Binding the HIRAN domain-containing protein of Parafrankia: a study in single and combined changes

How can one small protein hold a surface that is greasy in one place and charged in the next? The target is the HIRAN domain-containing protein from Parafrankia, shown here as a sequence that may be one domain of it. The site offers oily side chains such as Leu17, Phe94 and Phe96, acids at Asp19 and Glu95, and a run of arginines from Arg103 to Arg110. Oily patches tend to want oily partners, while charges want opposite charges or water, so a binder must place each kind of side chain with care. All structures and binding outcomes in this document are computational predictions, not laboratory measurements.

Target sequence: MGRRWPTNAAGQTYGSLSDVDEAGDEPDLYLAQATNGRTGYLNRAECEAATGGTVSTLEEAAAWNRRLADLAAAGETISVPVYAEDGRTVVGRFEFANPAQGRVRPRPQRPPRSE

The binder is a minibinder of 78 residues. The modelling does not settle on a reliable placement for the starting design, so its own contacts cannot be described.

Starting binder sequence: PHFNSLSELEEFFRLRMEELGPKRFRPESINEFRDGDNVIVSMPIIDDGILMRYELTIPESLEGRFTDFIEAFEAEAQ

The two are predicted to dock like this:
Amino acid sequence: MGRRWPTNAAGQTYGSLSDVDEAGDEPDLYLAQATNGRTGYLNRAECEAATGGTVSTLEEAAAWNRRLADLAAAGETISVPVYAEDGRTVVGRFEFANPAQGRVRPRPQRPPRSE
Amino acid sequence: PHFNSLSELEEFFRLRMEELGPKRFRPESINEFRDGDNVIVSMPIIDDGILMRYELTIPESLEGRFTDFIEAFEAEAQ
């Protein structure tokens, strides 16, 4: 049985990911620390969108990869607002790593012959 | 935190694993960025119920050993 989350005035559930018992039982807003040190909530749907979780077609995947490469070339991170409990007041930002920006652990690569 | 050896990193993860258990302390997405002779490793970690972005600095010479350790750690955690 999934966890019963409290709700804010907008009807959004909120809580900590450490209290999630099962996949798919996440609240709408989950507790996080912003880059400015303040504690608040990330909007789960915004995080999914910001990290490519809503990509479902090959065309979307190609556009997504181009977006990541463009951000990396500009020296920019992927970031989203961190909200107060009301789900709308911004208290800071949270940054996700962009795999196109840095060296991601090499996986399913043939051994380089010249390295 | 900044780590200068694999032993320091292993101890950090071991202590957090013992305190929180594998369901709550899980380095989910790990990315590496090169900065001179060092590698900056960025990972989201749930610490005391709060999702945080941890950044670690390790010498480039330890990058391969770090990669092997993290792969083993992820397999043990879930």
């Amino acid at each position: 049985m999934g966890r019963r989350w409290p709700t804010n005035a907008a009807g959004q559930t909120y809580g900590s990911l450490s209290d999630v018992d099962e996949a798919g039982d996440e609240p709408d807003l989950y507790l996080a620390q912003a880059t400015n040190g303040r504690t608040g909530y990330l909007n789960r749907a915004e995080c999914e969108a910001a990290t490519g979780g809503t990509v479902s077609t090959l065309e979307e995947a190609a556009a997504w990869n181009r977006r990541l490469a463009d951000l990396a070339a500009a020296g920019e991170t992927i970031s989203v607002p961190v909200y107060a409990e009301d789900g709308r007041t911004v208290v800071g930002r949270f940054e996700f790593a962009n795999p196109a920006q840095g060296r991601v652990r090499p996986r399913p690569q043939r051994p380089p012959r010249s390295e | 935190p900044h780590f200068n050896s694999l032993s320091e990193l292993e101890e950090f993860f071991r202590l957090r694993m013992e305190e929180l258990g594998p369901k709550r302390f899980r380095p989910e997405s790990i990315n590496e960025f090169r900065d001179g002779d060092n590698v900056i490793v960025s990972m989201p970690i749930i610490d005391d119920g709060i999702l945080m972005r941890y950044e670690l600095t390790i010498p480039e010479s330890l990058e391969g050993r770090f990669t092997d350790f993290i792969e083993a750690f992820e397999a043990e955690a879930q």

1. What follows if Ile30, in the binder's first strand, loses one carbon and becomes valine (I30V)? The variant is expected to be a binder of about the same strength, so the parent sequence stays as it was. Val30 makes only a faint contact with the target's Arg103. One oily side chain has replaced another of similar size, which probably explains why so little changes.

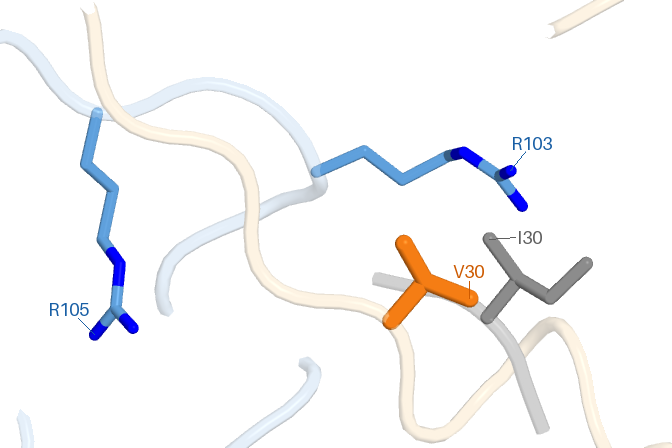
I30V, with the old side chain in gray, the new one in orange and the target's Arg103 and Arg105 in blue. Only one of the repeated predictions is pictured each time, with dashes for its possible hydrogen bonds; the description keeps to bonds found in a majority of the models.

2. Met52 lies in the third strand; what if it becomes the small, polar serine (M52S)? The variant is expected to match the parent sequence, and the change is not kept. Ser52 only grazes the target's Gln33 and Phe94. So short a side chain probably has little to offer either neighbor.

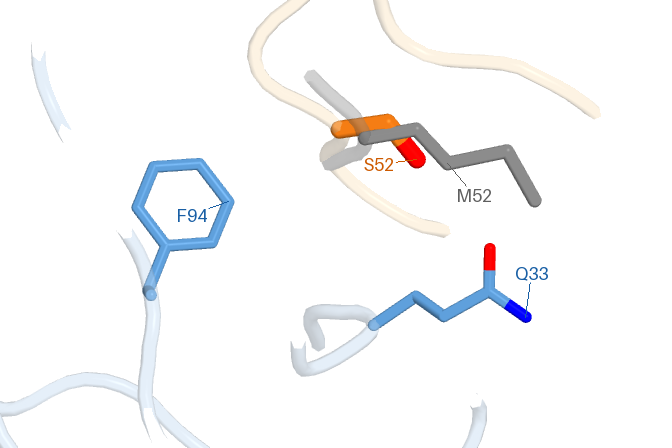
M52S beside the target's Gln33 and Phe94.

3. Now take three changes at once, R34L/M52F/E71D: an arginine in the first strand becomes leucine, Met52 becomes phenylalanine, and a glutamate in the second helix becomes the shorter aspartate. What is their joint effect? No clear difference in binding is expected, and none of the three is carried forward. Leu34 lightly touches the target's Arg103 and Arg105, Phe52 rests against Gln33, and Asp71 forms a salt bridge with Arg107. These contacts look reasonable, yet they bring no predicted gain, and they do not show why.

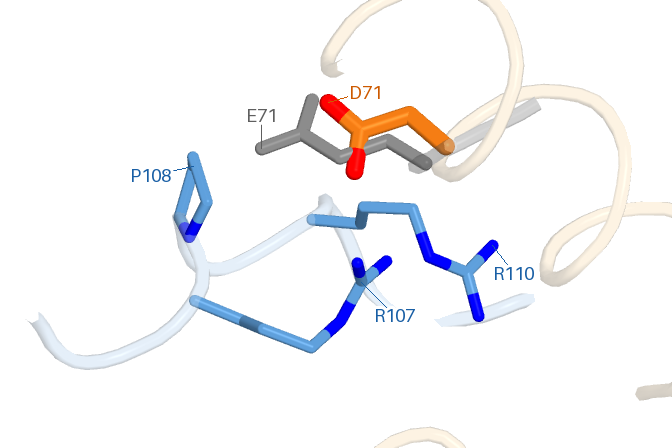
E71D, with the old binder laid onto the new pose, near the target's Arg107, Pro108 and Arg110.

4. Pro44 sits in the second strand. What if leucine takes its place (P44L)? This variant is expected to be a much stronger binder, and Leu44 enters the parent sequence. The new side chain lies against the target's Phe94 and Phe96, in a placement the modelling now trusts. An oily side chain suits two aromatic rings, which is a likely reason for the predicted gain.

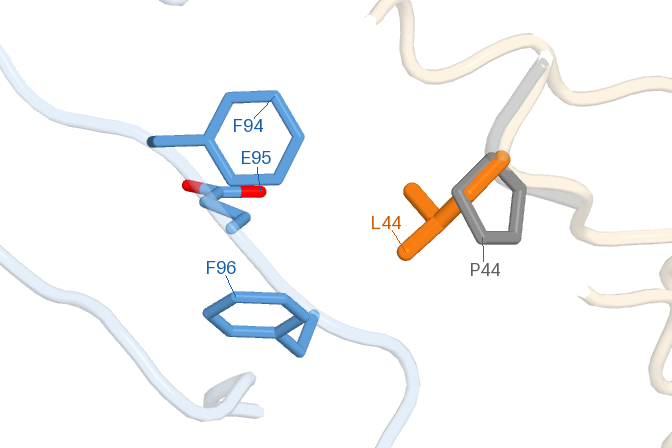
P44L beside the target's Phe94, Glu95 and Phe96.

5. With Leu44 in place, what happens when Phe33, in the first strand, becomes the smaller leucine (F33L)? The variant is expected to be a stronger binder, and Leu33 joins the parent sequence. Phe33 leaned on the target's Ala97, Asn98, Pro99 and Gly102; Leu33 lies against Val104 instead. Elsewhere, Ile46 gains contact with Ser18, while Lys23 loses a backbone hydrogen bond to Ser18 and Ile50 loses touch with Leu31. The smaller oily side chain may simply fit better here, though it touches fewer residues.

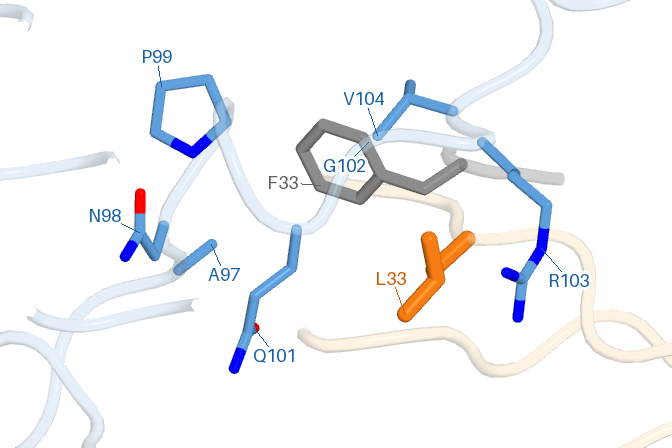
F33L among the target's Ala97, Asn98, Pro99, Gln101, Gly102, Arg103 and Val104.

6. Arg24 lies in a loop. Can tyrosine, aromatic and uncharged, stand in for it (R24Y)? This variant is expected to be a weaker binder, so Arg24 remains. Arg24 touches the target's Ser18 and forms a salt bridge with Asp19; Tyr24 keeps the first contact and loses the second. The binder also settles differently: the side chain of Lys23 gains hydrogen bonds to the backbone of Ser18 and Val20, but that of Arg26 loses one to the backbone of Leu17. The missing positive charge opposite Asp19 is a plausible cause.

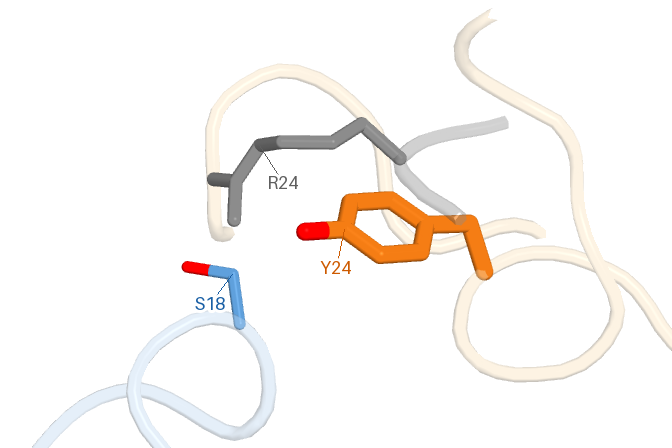
R24Y, with the old binder laid onto the new pose, near the target's Ser18.

7. Glu71, in the second helix, is an acid facing an arginine-rich part of the target. What if it becomes the neutral asparagine (E71N)? The variant is expected to be an equal binder, and the parent sequence is unchanged. Glu71 makes a salt bridge with the target's Arg110, whereas Asn71 has no lasting contact. That bridge may be exposed to water and worth little.

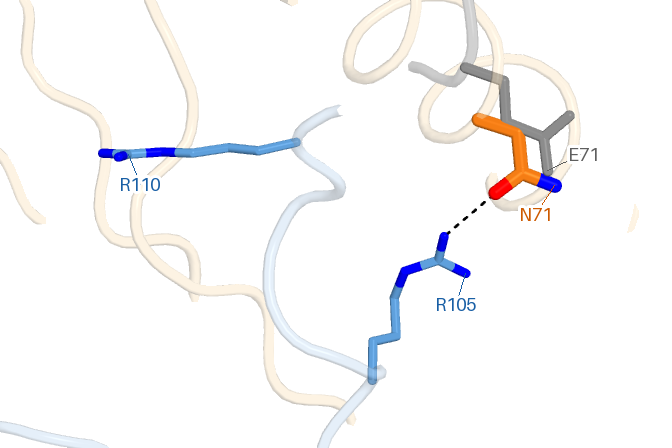
E71N near the target's Arg105 and Arg110.

8. What if three changes in separate places are combined, R34Q/L51M/E60H, in the first strand, the third strand and the second helix? Together they are expected to give a binder level with the parent sequence, and none is adopted. Arg34 pairs with the target's Arg103 through the backbone and lies near the like-charged Arg105; Gln34 has no charge and rests on Arg103. Met51 keeps Leu51's backbone pairing with Leu31 and Gln33 and its contact with Ala32 and Phe94, and adds Tyr30. Residue 60 has no steady contact either way. Methionine is also oily and of similar size to leucine, so the close match at 51 is unsurprising.

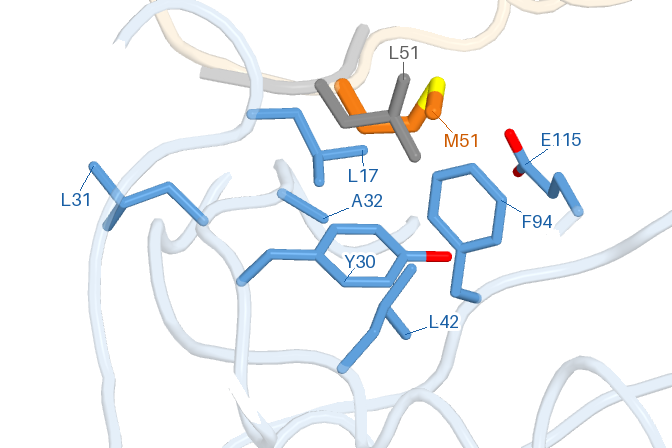
L51M among the target's Leu17, Tyr30, Leu31, Ala32, Leu42, Phe94 and Glu115.

9. Arg53, in the third strand, could give way to the large aromatic tryptophan (R53W); with what result? The variant is expected to be a weaker binder, and Arg53 stays. Arg53 forms a salt bridge with the target's Glu95 and a hydrogen bond to its backbone. Trp53 still lies against Glu95 but has neither of these. An acid is better matched by a positive charge than by a neutral ring, which probably accounts for the predicted loss.

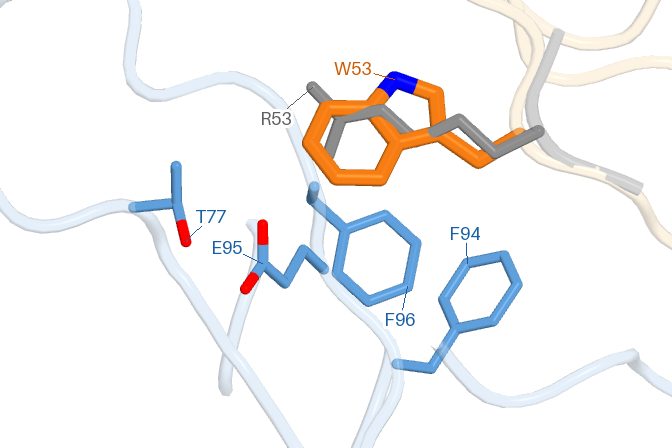
R53W beside the target's Thr77, Phe94, Glu95 and Phe96.

10. Ile46 is an oily residue in the second strand. What if it becomes aspartate, short and negatively charged (I46D)? The variant is expected to be a much weaker binder, and Ile46 is retained. Ile46 nestles against the target's Leu17 and Ser18, while Asp46 scarcely reaches Ser18. The binder moves, and two links from elsewhere disappear: Arg24's salt bridge with Asp19 and Arg26's hydrogen bond to the backbone of Leu17. A charge is a poor partner for oily Leu17, the likeliest root of the trouble.

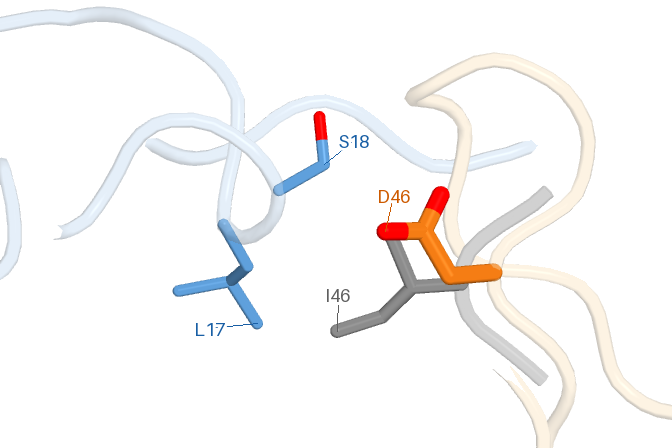
I46D beside the target's Leu17 and Ser18.

11. Would a longer acid do differently at the same position (I46E)? This variant too is expected to be a much weaker binder, and the parent sequence keeps Ile46. Glu46 still touches the target's Leu17 and Ser18, and even adds a hydrogen bond to the backbone of Ser18. Yet the binder shifts, losing the same links from Arg24 and Arg26, along with Gly49's backbone hydrogen bond to Ser18. Reach alone does not rescue an acid here, so the charge itself seems to be the problem.

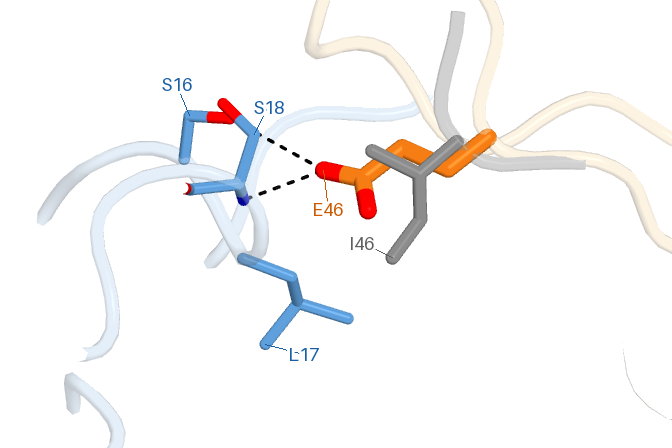
I46E beside the target's Ser16, Leu17 and Ser18.

12. What do R24N/E32M/D68E do together, in a loop, the first strand and the second helix? The combination is expected to be a much weaker binder, and all three changes are dropped. Arg24's salt bridge with the target's Asp19 and Glu32's with Arg107 are both gone: Asn24 has no lasting contact, and Met32 lies against Arg103 while the two pair through their backbones. Residue 68 has no steady contact before or after. Losing two pairs of opposite charges may explain much of the fall, but the blame cannot be divided.

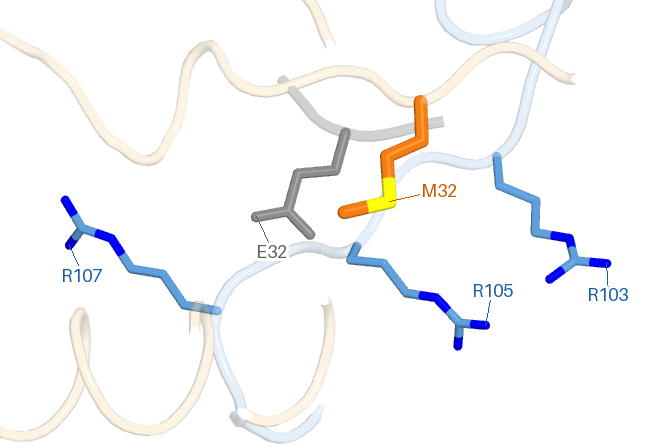
E32M near the target's Arg103, Arg105 and Arg107.

13. Consider L33Y/G49N/L51Q, which alters the first strand, a loop and the third strand. Does the binder keep its hold? It is expected to be a much weaker binder, and the parent sequence stands. The modelling no longer finds a placement it trusts, so no new contacts can be given. In the parent sequence, Leu33 touches the target's Val104, Gly49 makes backbone hydrogen bonds to Ser16 and Ser18, and Leu51 pairs with the strand at Leu31 and Gln33 while covering Ala32 and Phe94. Polar Gln51 may suit those oily neighbors less well, but the three effects are not separated here.

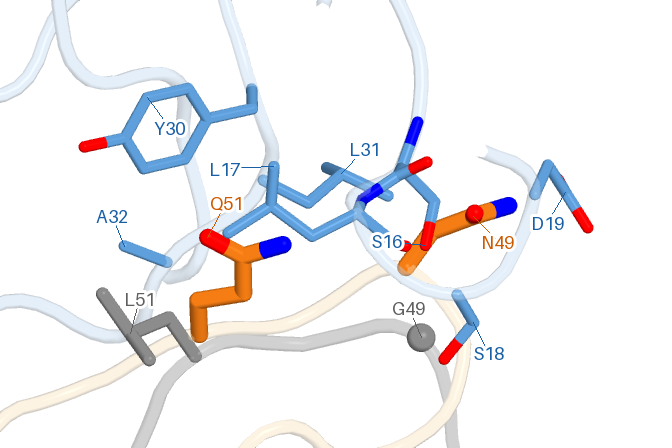
L51Q and G49N, laid onto the earlier design's pose, near the target's Ser16, Leu17, Ser18, Asp19, Tyr30, Leu31 and Ala32.

14. What of K23I/N31E/I70V, spread over a loop, the first strand and the second helix? The trio is expected to be a much weaker binder, and none of it is kept. Lys23 had only a slight contact with the target's Ser18 and Asp21, which Ile23 lacks; Glu31 stays against Ala97 as Asn31 did; Val70 brushes Arg107, where Ile70 had no steady contact. The binder moves and loses the links from Arg24 to Asp19, Arg26 to Leu17 and Ile46 to Ser18. The small differences at the changed positions do not explain so large a drop, nor show which change causes it.

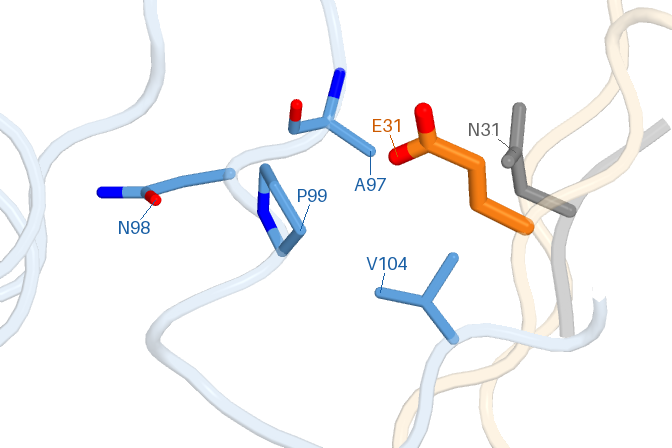
N31E among the target's Ala97, Asn98, Pro99 and Val104.

15. Arg26 lies in the first strand. Suppose it becomes leucine, oily and without charge (R26L)? The variant is expected to be a much weaker binder, so Arg26 stays. The side chain of Arg26 makes a hydrogen bond to the backbone of the target's Leu17; Leu26 has no steady contact. As the binder shifts, Leu33, Ile50 and Leu51 pick up new neighbors, but Arg24 loses Asp19 and Ile46 loses Ser18. Leucine's side chain cannot form a hydrogen bond, a likely reason for the predicted loss.

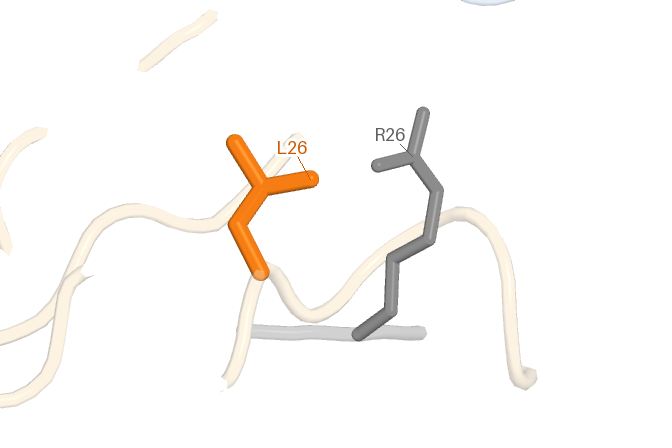
R26L, with the old binder laid onto the new pose and no target residue close enough to be drawn.

16. Position 33 has held phenylalanine and now holds leucine. What if tyrosine goes there, with nothing else altered (L33Y)? The variant is expected to be a weaker binder, and Leu33 remains. Tyr33 leaves the target's Val104 and lies against Gln101, while Ile46 loses Ser18. As with phenylalanine earlier, a large ring seems to fit less well here than leucine. The predicted loss is smaller than for the trio that included this change.

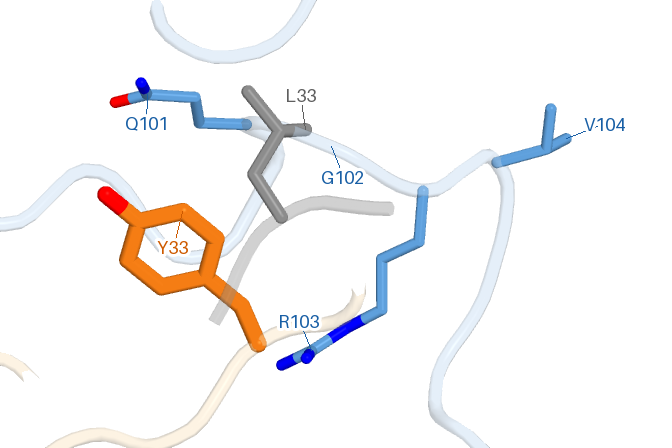
L33Y among the target's Gln101, Gly102, Arg103 and Val104.

17. Ile70, in the second helix, has no steady contact with the target. What happens if it is trimmed to alanine (I70A)? The variant is expected to be a much weaker binder, and Ile70 is kept. Ala70 has no steady contact either, yet the binder shifts and loses the links from Arg24 to Asp19, Arg26 to Leu17 and Ile46 to Ser18. Contacts at position 70 cannot explain this; perhaps the smaller side chain leaves the binder's own interior less well filled.

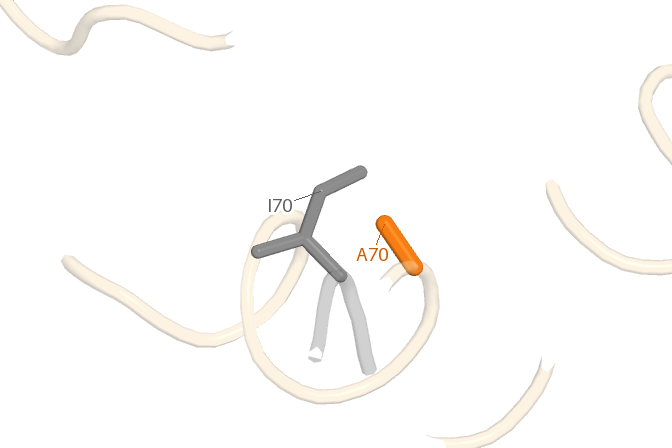
I70A, with the old binder laid onto the new pose and no target residue close enough to be drawn.

18. Suppose tyrosine returns to position 24 in new company, as R24Y/I46L/G49K, with the other changes in the second strand and a loop. What now? This variant is expected to be a stronger binder, and all three changes enter the parent sequence. Tyr24 touches the target's Ser18 and shares a hydrogen bond with Asp19. Leu46 keeps the contact with Leu17, though not with Ser18. Lys49 keeps a backbone hydrogen bond to Ser16, lies against that residue, and forms a salt bridge with Asp19. Lys49 may restore the positive charge that R24Y alone gave up, but neither I46L nor G49K is tested singly, so the credit stays shared.

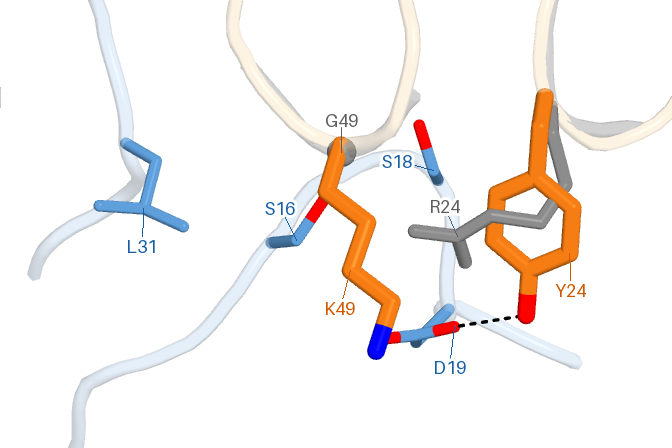
G49K and R24Y near the target's Ser16, Ser18, Asp19 and Leu31.

The best design overall is this last one, carrying P44L, F33L, R24Y, I46L and G49K. It is expected to be a much stronger binder than the starting design.

Final binder sequence: PHFNSLSELEEFFRLRMEELGPKYFRPESINELRDGDNVIVSMLILDDKILMRYELTIPESLEGRFTDFIEAFEAEAQ

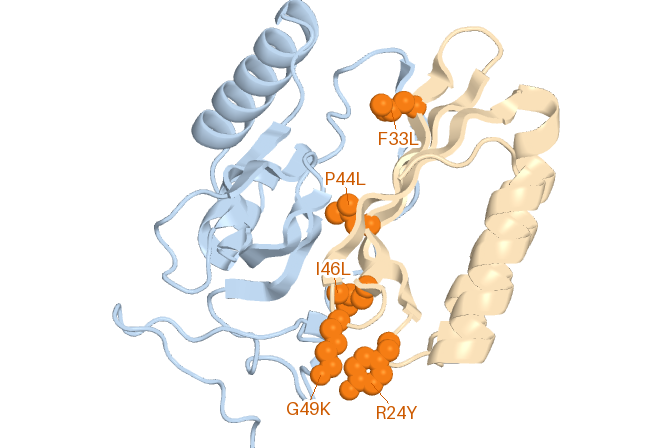
The whole final complex, target in pale blue and binder in pale orange, with the side chains that differ from the start shown as orange spheres.

What does this target want from a binder? The predictions favor oily side chains where the target is oily: leucine at 44 against Phe94 and Phe96, and isoleucine or leucine at 46 against Leu17, with both acids tried there disfavored. At 33 they favor leucine over either aromatic ring tried, although in the final model Leu33 has no notable contact of its own. In the third strand, Leu51 pairs with the target's Leu31 and Gln33 and covers Ala32 and Phe94; methionine seems tolerable there, though it was tried only in company.

Charge and hydrogen bonding matter too. The predictions favor arginine at 26, to reach the backbone of Leu17, and arginine at 53, to meet Glu95. Asp19 appears to want a positive partner, either Arg24 or, with Tyr24 beside it, Lys49. By contrast, the salt bridge from position 71 to the target's arginines seems dispensable.

Last, the predictions warn against trimming Ile70, which has no steady contact with the target. A binder must hold its own shape as well as its partner, and a look at the contacts alone can miss that.